# Substitutions in a minibinder directed against RsxB

The target was the bacterial electron transport complex subunit RsxB, possibly a single domain of it.

Target sequence: MKIAILSGKGGTGKTTLSVNLFSSLNKVTLIDADVEEPNSHLFLKGNTYHEEDINKQYPVVDHDLCTLCGKCGEFCNFNAIIPAKKKVLVFDDLCHDCGGCKLVCPTNAISYTDKAIGKIFYQSVGDNKQFLYGRLTVGEVSGVRIIEYLKNVTKKEEVLLIDSPPGTSCSTVAAIEGSDYCIIAAEPTPFGLSDMRMVVELLREQKLDFGVVVNKSNLGNDDIYKYLEEEGIELLENIDFREEFAKIIARGELLVDHSEYVRNIMNSIIKKVLGETYA

Starting minibinder sequence: GEREREREREREDREEAGRFLIKLARRYYRLIREAERNGRSRKSIKRLLKIYIRQYDEIYEDYFA

A model of the two together, with the target as the first chain:
């Protein structure tokens, strides 16, 4: 059972929801797929038991064989290989590791080499629970490969929670693809509704089932609820803002450790999405 | 003459470099706009700009340095 948690933008309580759901399950794996700005590890007191470098390949040009014919640049959809005046320039940061530039090279001047583009961290979090996250190397522009790797190494887990990158980017699509259910974290403000509409459009294009958790439900208006009703979208729960919650979060602590109200909300969400036996 | 051939080579170099620089700018414009729309940090956006500037300079130096 793969469940993705996502939002239209950062700061909507997506990560807080993810870590508190994780803490409320007995047998679960969580991946933090926001590899550019991972934050879930700040709340979880996990023990790292494994680390891996994640590599991609990028082209290397033998300029003794290269004729600067330009075919590699014409083929590349990412402008990562530029047959310039003096030499072929390779922008490995932009390369998506497709292998096509070698195939089109008429003099076989192109080979590939590895570079590390990020790391994966594996943590145990008590019995029967694990947490994985990725960190994109400074200077890399795409974390999609790292997200795909996180999902591949966890694909056989009975319950998998995915804390997705915010928004509707290619990284978000990579994180949510193939999920059994998605949970949107949203705020009941005009900008919160606007951002959520874009996420709803994405999820419908991807043909994924989903529901909504309205965070800070006591600080906005009712327009979000009217939208949910009009669109036939399941409201999973409301979570009120309380000043004490902000203080707990600022200390890097879990709301479920301090609040029966939050514990009851997490259990309600789990029952609706996973069923009675998972609480 | 030779002066005219040199002017034509310089014009061709400017046009070709310009095509690559425009494609680079368009790609980074899309990446930055997507990052802004998705609420990514100012640090993430500044990182994209630094990479763009470095790659711009590499193309420029290949043609004109």
């Amino acid at each position: 059972m793969k469940i993705a948690i996502l939002s239209g933008k950062g700061g909507t309580g997506k990560t807080t929801l993810s870590v508190n759901l994780f803490s409320s399950l007995n047998k679960v794996t969580l991946i933090d797929a926001d590899v550019e700005e991972p934050n879930s590890h700040l709340f979880l007191k996990g023990n790292t038991y494994h680390e891996e470098d994640i590599n991609k390949q990028y082209p290397v040009v033998d300029h003794d064989l290269c004729t600067l014919c330009g075919k590699c640049g014409e083929f590349c959809n990412f402008n990562a290989i530029i047959p310039a005046k003096k030499k072929v320039l390779v922008f490995d940061d932009l390369c998506h590791d497709c292998g096509g530039c070698k195939l089109v090279c008429p003099t076989n001047a192109i080979s590939y080499t590895d570079k590390a583009i990020g790391k994966i961290f594996y943590q145990s979090v008590g019995d029967n629970k694990q947490f994985l996250y990725g960190r994109l190397t400074v200077g890399e522009v795409s974390g999609v490969r790292i997200i795909e790797y996180l999902k591949n190494v966890t694909k056989k887990e009975e319950v998998l929670l995915i804390d997705s990158p915010p928004g509707t980017s290619c990284s978000t699509v990579a994180a949510i693809e193939g999920s059994d259910y998605c949970i949107i974290a949203a705020e009941p403000t005009p900008f919160g509704l606007s951002d959520m509409r874009m996420v709803v459009e994405l999820l419908r294009e991807q043909k994924l089932d989903f529901g909504v958790v309205v965070n800070k439900s006591n600080l906005g208006n009712d327009d979000i609820y009217k939208y949910l009703e009009e669109e036939g979208i399941e409201l999973l729960e409301n979570i009120d803002f309380r000043e004490e919650f902000a203080k707990i979060i600022a200390r890097g602590e879990l709301l479920v450790d301090h609040s029966e109200y939050v514990r009851n909300i997490m259990n309600s969400i789990i029952k609706k999405v996973l069923g009675e036996t998972y609480a | 003459g030779e002066r005219e051939r040199e002017r034509e080579r310089e014009r061709e170099d400017r046009e070709e470099a310009g095509r690559f620089l425009i494609k680079l700018a368009r790609r980074y414009y899309r990446l930055i706009r997507e990052a802004e729309r998705n609420g990514r940090s100012r640090k993430s956006i500044k990182r994209l700009l630094k990479i763009y500037i470095r790659q711009y300079d590499e193309i420029y130096e290949d043609y004109f340095a």

All structures and all effects on binding described here were predicted computationally rather than measured.

1. Glu58Arg, in the binder's second helix, decreased predicted affinity relative to the starting design, which served as the first reference. The glutamate had rested against target Phe91. Arginine kept that contact and added a hydrogen bond to the backbone of target Val90, but the salt bridge between binder Arg54 and target Asp93 disappeared. A new positive charge one helical turn from Arg54 may have displaced that side chain, costing more than the hydrogen bond returned.

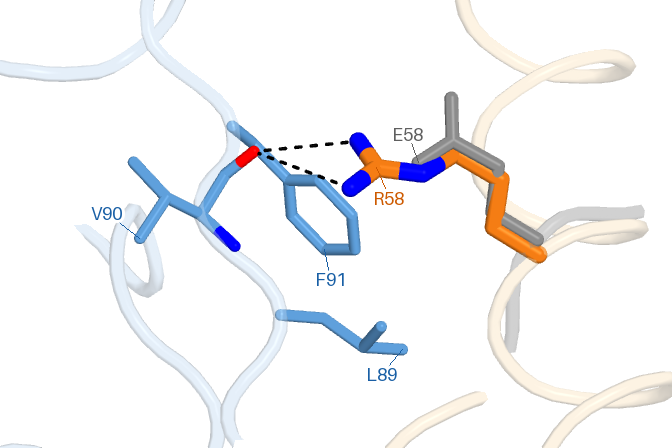
Glu58Arg beside target Leu89, Val90 and Phe91, with the old side chain in gray, the new one in orange and target residues in blue. In every panel, a dashed line is a polar contact in that particular model; the description keeps to bonds found in a majority of the models.

2. Gln55Ile, also in the second helix, was strongly disfavored by the calculation. The glutamine had lain against target Phe91, whereas the variant could not be placed reliably on the target. Although a hydrophobic residue might seem a natural partner for an aromatic ring, isoleucine branches close to the backbone and may have fitted poorly where the flexible glutamine could adapt.

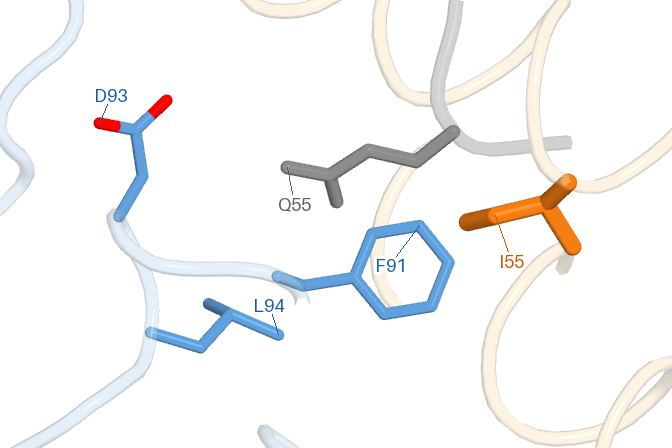
Gln55Ile with target Phe91, Asp93 and Leu94.

3. With Ser44Arg/Ala65Asn, predicted affinity increased. Ser44, in the second helix, had only grazed target Glu37. The longer arginine lay along target Glu36, formed a salt bridge with it and donated hydrogen bonds to the backbone of target Glu140 and Val141. Elsewhere, binder Arg27 gained a hydrogen bond to target His96, while binder Leu31 and Arg47 met target Val141 and Gly139, respectively. The C-terminal Asn65 simply retained the alanine's backbone hydrogen bond to target Lys86. Arg44, well suited to an acidic loop and nearby backbone carbonyls, was thus the likelier contributor, although neither substitution was tested alone. Both were carried forward in the new reference.

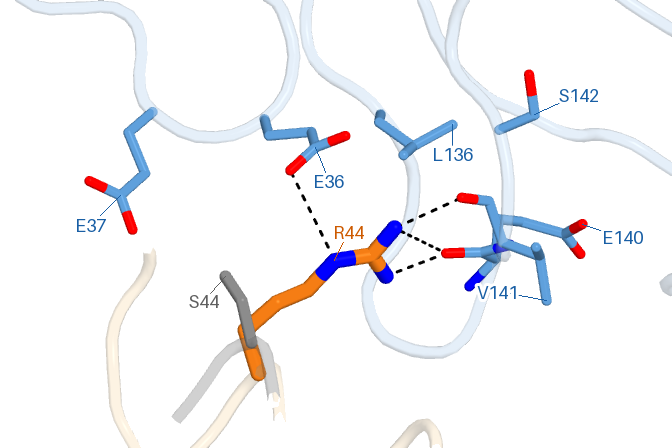
Ser44Arg among target Glu36, Glu37, Leu136, Glu140, Val141 and Ser142.

4. Gln55Phe/Asp62Leu caused a large decrease in predicted affinity, and no dependable binding arrangement emerged. In the reference, Gln55 touched target Phe91 and now also hydrogen-bonded to target Asp93. Asp62, near the end of the second helix, lay against the target loop at Ala84 to Lys86 and hydrogen-bonded to the backbone of Lys85, Lys86 and Lys87. Neither new side chain could form such bonds, and phenylalanine added bulk, so either substitution could have been responsible.

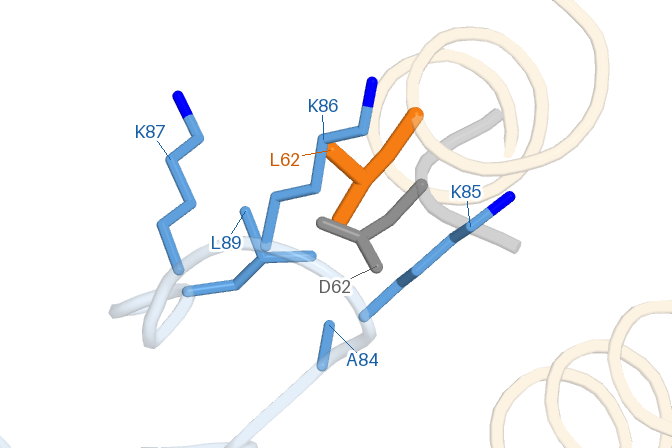
Asp62Leu beside target Ala84, Lys85, Lys86, Lys87 and Leu89.

5. The calculation strongly disfavored Gln55His/Tyr63Leu, leaving the binder's position uncertain. Histidine is polar, but its rigid ring may not have fitted the space that Gln55 occupied between target Phe91 and Asp93. Leucine, meanwhile, removed the broad aromatic face that binder Tyr63 had presented to target Ala84 and Lys85. The two effects could not be separated.

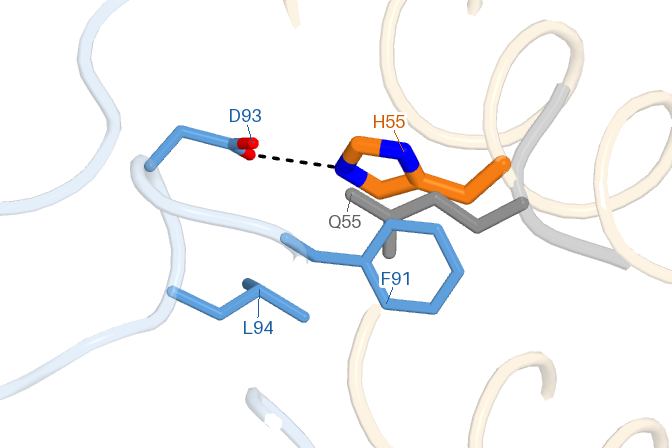
Gln55His with target Phe91, Asp93 and Leu94.

6. For Glu34Gln/Glu58His, predicted affinity fell steeply. Binder Glu34, in the first helix, had touched target Ser169, whereas glutamine found no consistent partner. His58 still met target Phe91. Further losses ran along the first helix, where binder Leu24, Arg27 and Leu31 gave up their contacts with target Phe91, His96 and Val141, respectively. This pattern suggested that the helix had shifted, although the contacts did not reveal which substitution moved it.

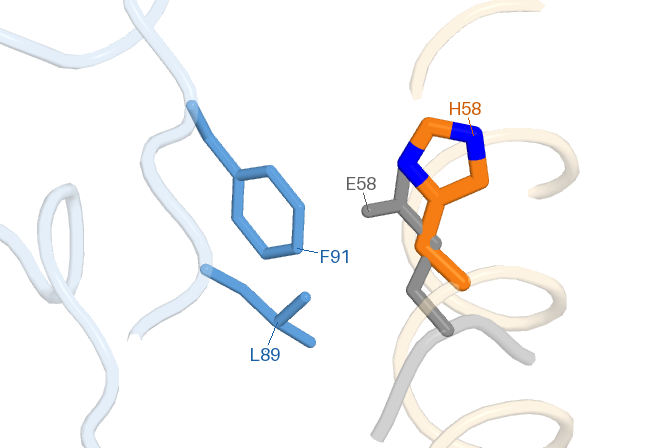
Glu58His beside target Leu89 and Phe91.

7. Asn38Ala, at the end of the first helix, was favored by the calculation. The asparagine had rested on target Pro166, while alanine only brushed Pro166 and Gly10, and binder Arg40 also lost its contact with Pro166. The contacts therefore did not explain the gain. Alanine may have stabilized the helix, or avoided crowding a polar amide against the target's loops. The variant became the reference, now carrying Ala38, Arg44 and Asn65.

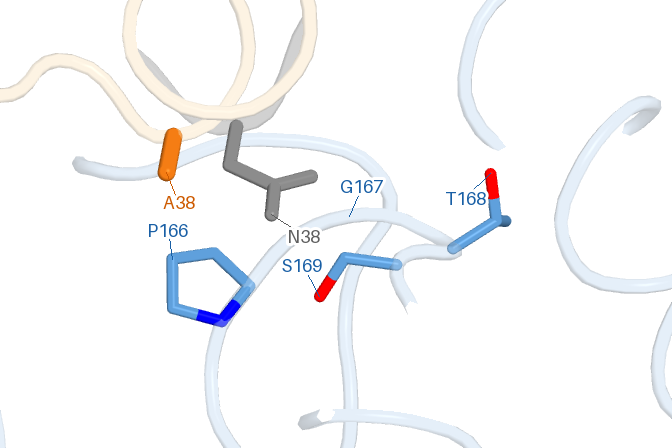
Asn38Ala next to target Pro166, Gly167, Thr168 and Ser169.

8. Asp62Ala lowered predicted affinity. The aspartate's hydrogen bonds along the backbone of target Lys85 to Lys87 gave way to a backbone-to-backbone bond with Lys86. Alanine touched target Leu89, and binder Ile59 reached target Ile82, but these nonpolar contacts apparently did not compensate. This single substitution supported a role for the carboxylate, which can accept hydrogen bonds from backbone amides and complements the charge of a lysine-rich loop.

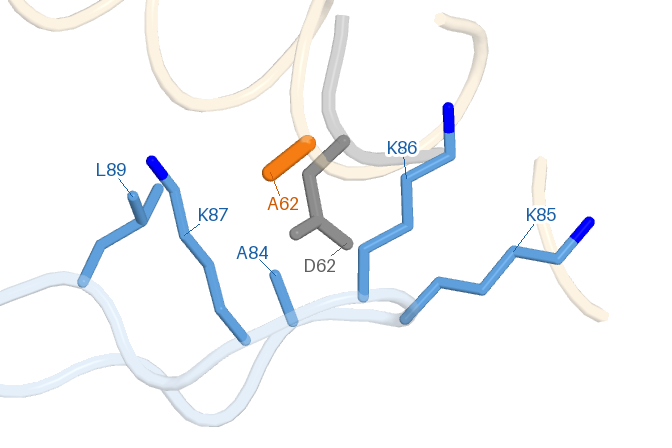
Asp62Ala beside target Ala84, Lys85, Lys86, Lys87 and Leu89.

9. Glu34Leu/Arg40Lys brought a sharp drop in predicted affinity, with no well-defined complex. Arg40, in the loop joining the binder's helices, had formed salt bridges with target Asp34, Glu36 and Glu37. Lysine preserved the charge but lacked the broad guanidinium group that can engage several carboxylates together. Leucine also replaced the binder's acidic side chain beside target Ser169. Since both variants that altered binder Glu34 fared poorly, the decrease could not be assigned to Lys40 alone.

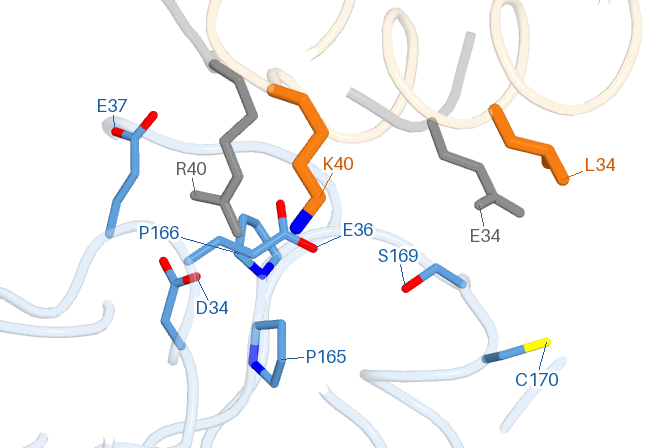
Arg40Lys and Glu34Leu with target Asp34, Glu36, Glu37, Pro165, Pro166, Ser169 and Cys170.

10. Arg27Pro/Gln55Ala left predicted affinity essentially unchanged. Proline, in the first helix, retained the arginine's contact with target Leu94 but not those with Phe78 and His96. Ala55 still touched target Phe91 without bonding to Asp93, and binder Arg54 lost its salt bridge to Asp93. Possibly in compensation, binder Ala38 gained a backbone hydrogen bond to target Gly10, while binder Arg40 exchanged close contact with target Glu37 for contact with Pro166. Such tolerance was unexpected, as proline usually disrupts helices. It also indicated that the Gln55 hydrogen bond was dispensable here, making side-chain shape a more plausible explanation for the effect of Gln55Ile. The reference was retained.

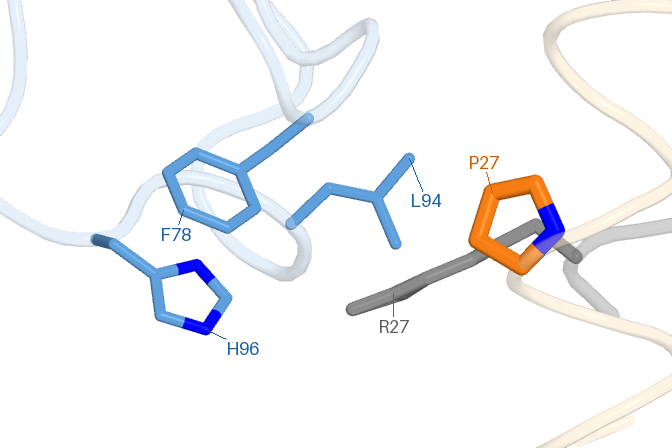
Arg27Pro with target Phe78, Leu94 and His96.

11. Phe20His/Leu31Tyr, a pair in the first helix, was heavily disfavored by the calculation. Phe20 had covered target Ile82 and Pro83, whereas the more polar histidine reached only Ile82. Tyr31 kept the leucine's contact with target Val141 and extended to Leu94, but binder Leu48 lost Val141. Binder Arg27 also lost its hydrogen bond to target His96, and binder Arg40 fitted less closely against target Glu37. Reduced hydrophobic cover at one site and crowding at the other were both plausible causes.

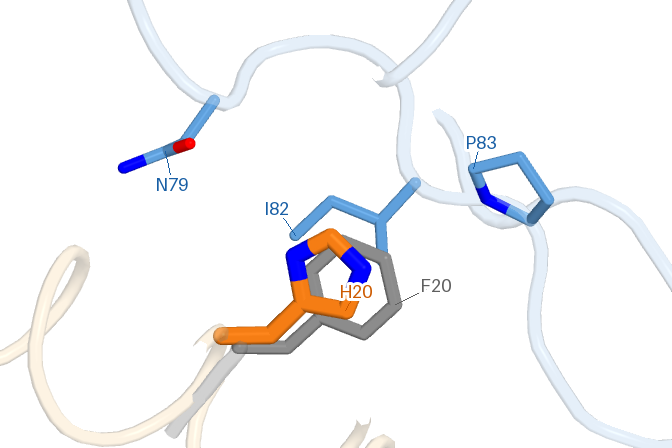
Phe20His beside target Asn79, Ile82 and Pro83.

12. On introducing Leu48Gln/Gln55Glu into the second helix, predicted affinity decreased greatly and the binder's placement became unreliable. Leu48 had supplied a nonpolar partner for target Val141, a role to which glutamine is poorly suited. Glu55 preserved the shape of the original glutamine but would have put a negative charge beside target Asp93. Either mismatch might have sufficed.

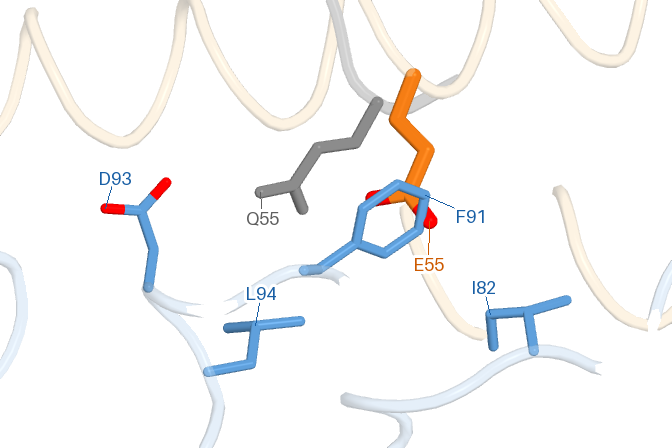
Gln55Glu, with the variant superimposed on the reference's pose, near target Ile82, Phe91, Asp93 and Leu94.

13. Glu58Asn/Tyr63Trp was likewise strongly disfavored, and the calculation did not settle on a trustworthy complex. The shorter asparagine may have failed to reach target Phe91 as Glu58 had, while tryptophan may have been too large for the place of Tyr63 against target Ala84 and Lys85. Without a reliable structure or separate substitutions, both explanations remained conjectural.

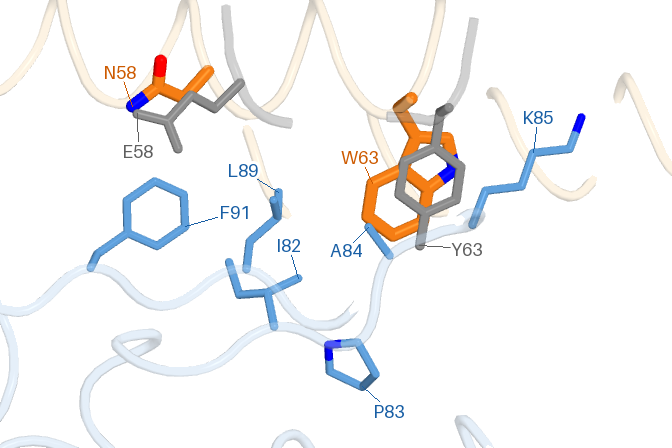
Tyr63Trp and Glu58Asn with target Ile82, Pro83, Ala84, Lys85, Leu89 and Phe91.

14. Ala38Lys/Ser41Lys reduced predicted affinity. Both original residues had made only marginal contact with the target. Lys38 formed a salt bridge with target Glu36 and lay against Pro166, and Lys41, in the connecting loop, hydrogen-bonded through its backbone to target Glu37. Binder Arg44 and Ile51 also gained close contacts with target Glu36 and Gly139, respectively. However, binder Arg44 and Leu48 both lost their hold on target Val141, and binder Arg27 left target Leu94. The lysines may have drawn the binder toward the acidic loop at the expense of its fit elsewhere, and they were not kept.

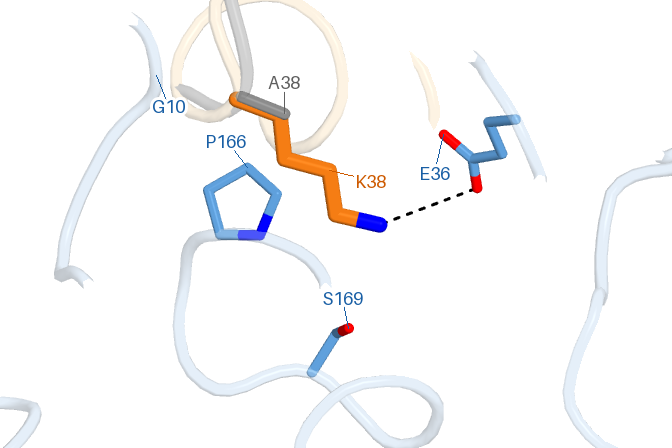
Ala38Lys with target Gly10, Glu36, Pro166 and Ser169.

The best design was variant 7, which carried Asn38Ala/Ser44Arg/Ala65Asn. Its predicted affinity was far higher than that of the starting design, and its interface was modelled with confidence.

Final sequence: GEREREREREREDREEAGRFLIKLARRYYRLIREAERAGRSRKRIKRLLKIYIRQYDEIYEDYFN

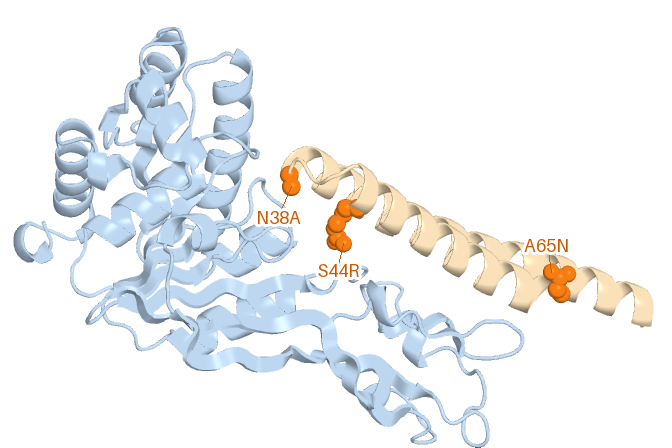
The whole final complex, with the target in pale blue, the binder in pale orange and side chains that differ from the start as orange spheres.

Taken together, the predictions favored a binder with complementary charges at both ends of a largely nonpolar contact surface. At one end, Arg40 and Arg44 served the target's acidic patch of Asp34, Glu36 and Glu37, with a small alanine preferred at binder position 38. At the other, Asp62 bonded to the backbone of the target's Lys85 to Lys87 loop, supported by Asp13 and Tyr63. Between them, binder Phe20 covered target Ile82 and Pro83, Leu31 and Leu48 met target Val141, and Leu24, Gln55, Glu58 and Ile59 surrounded target Phe91.

The clearest changes to avoid were isoleucine at binder position 55, arginine at 58 and alanine at 62. Evidence from paired substitutions, necessarily less certain, also argued against rings or a negative charge at 55, polar residues at 20 or 48, a larger residue at 31, lysines at 38 and 41, and replacement of Glu34, Arg40 or Tyr63. A new salt bridge or hydrogen bond was not favored when it came at the cost of established contacts.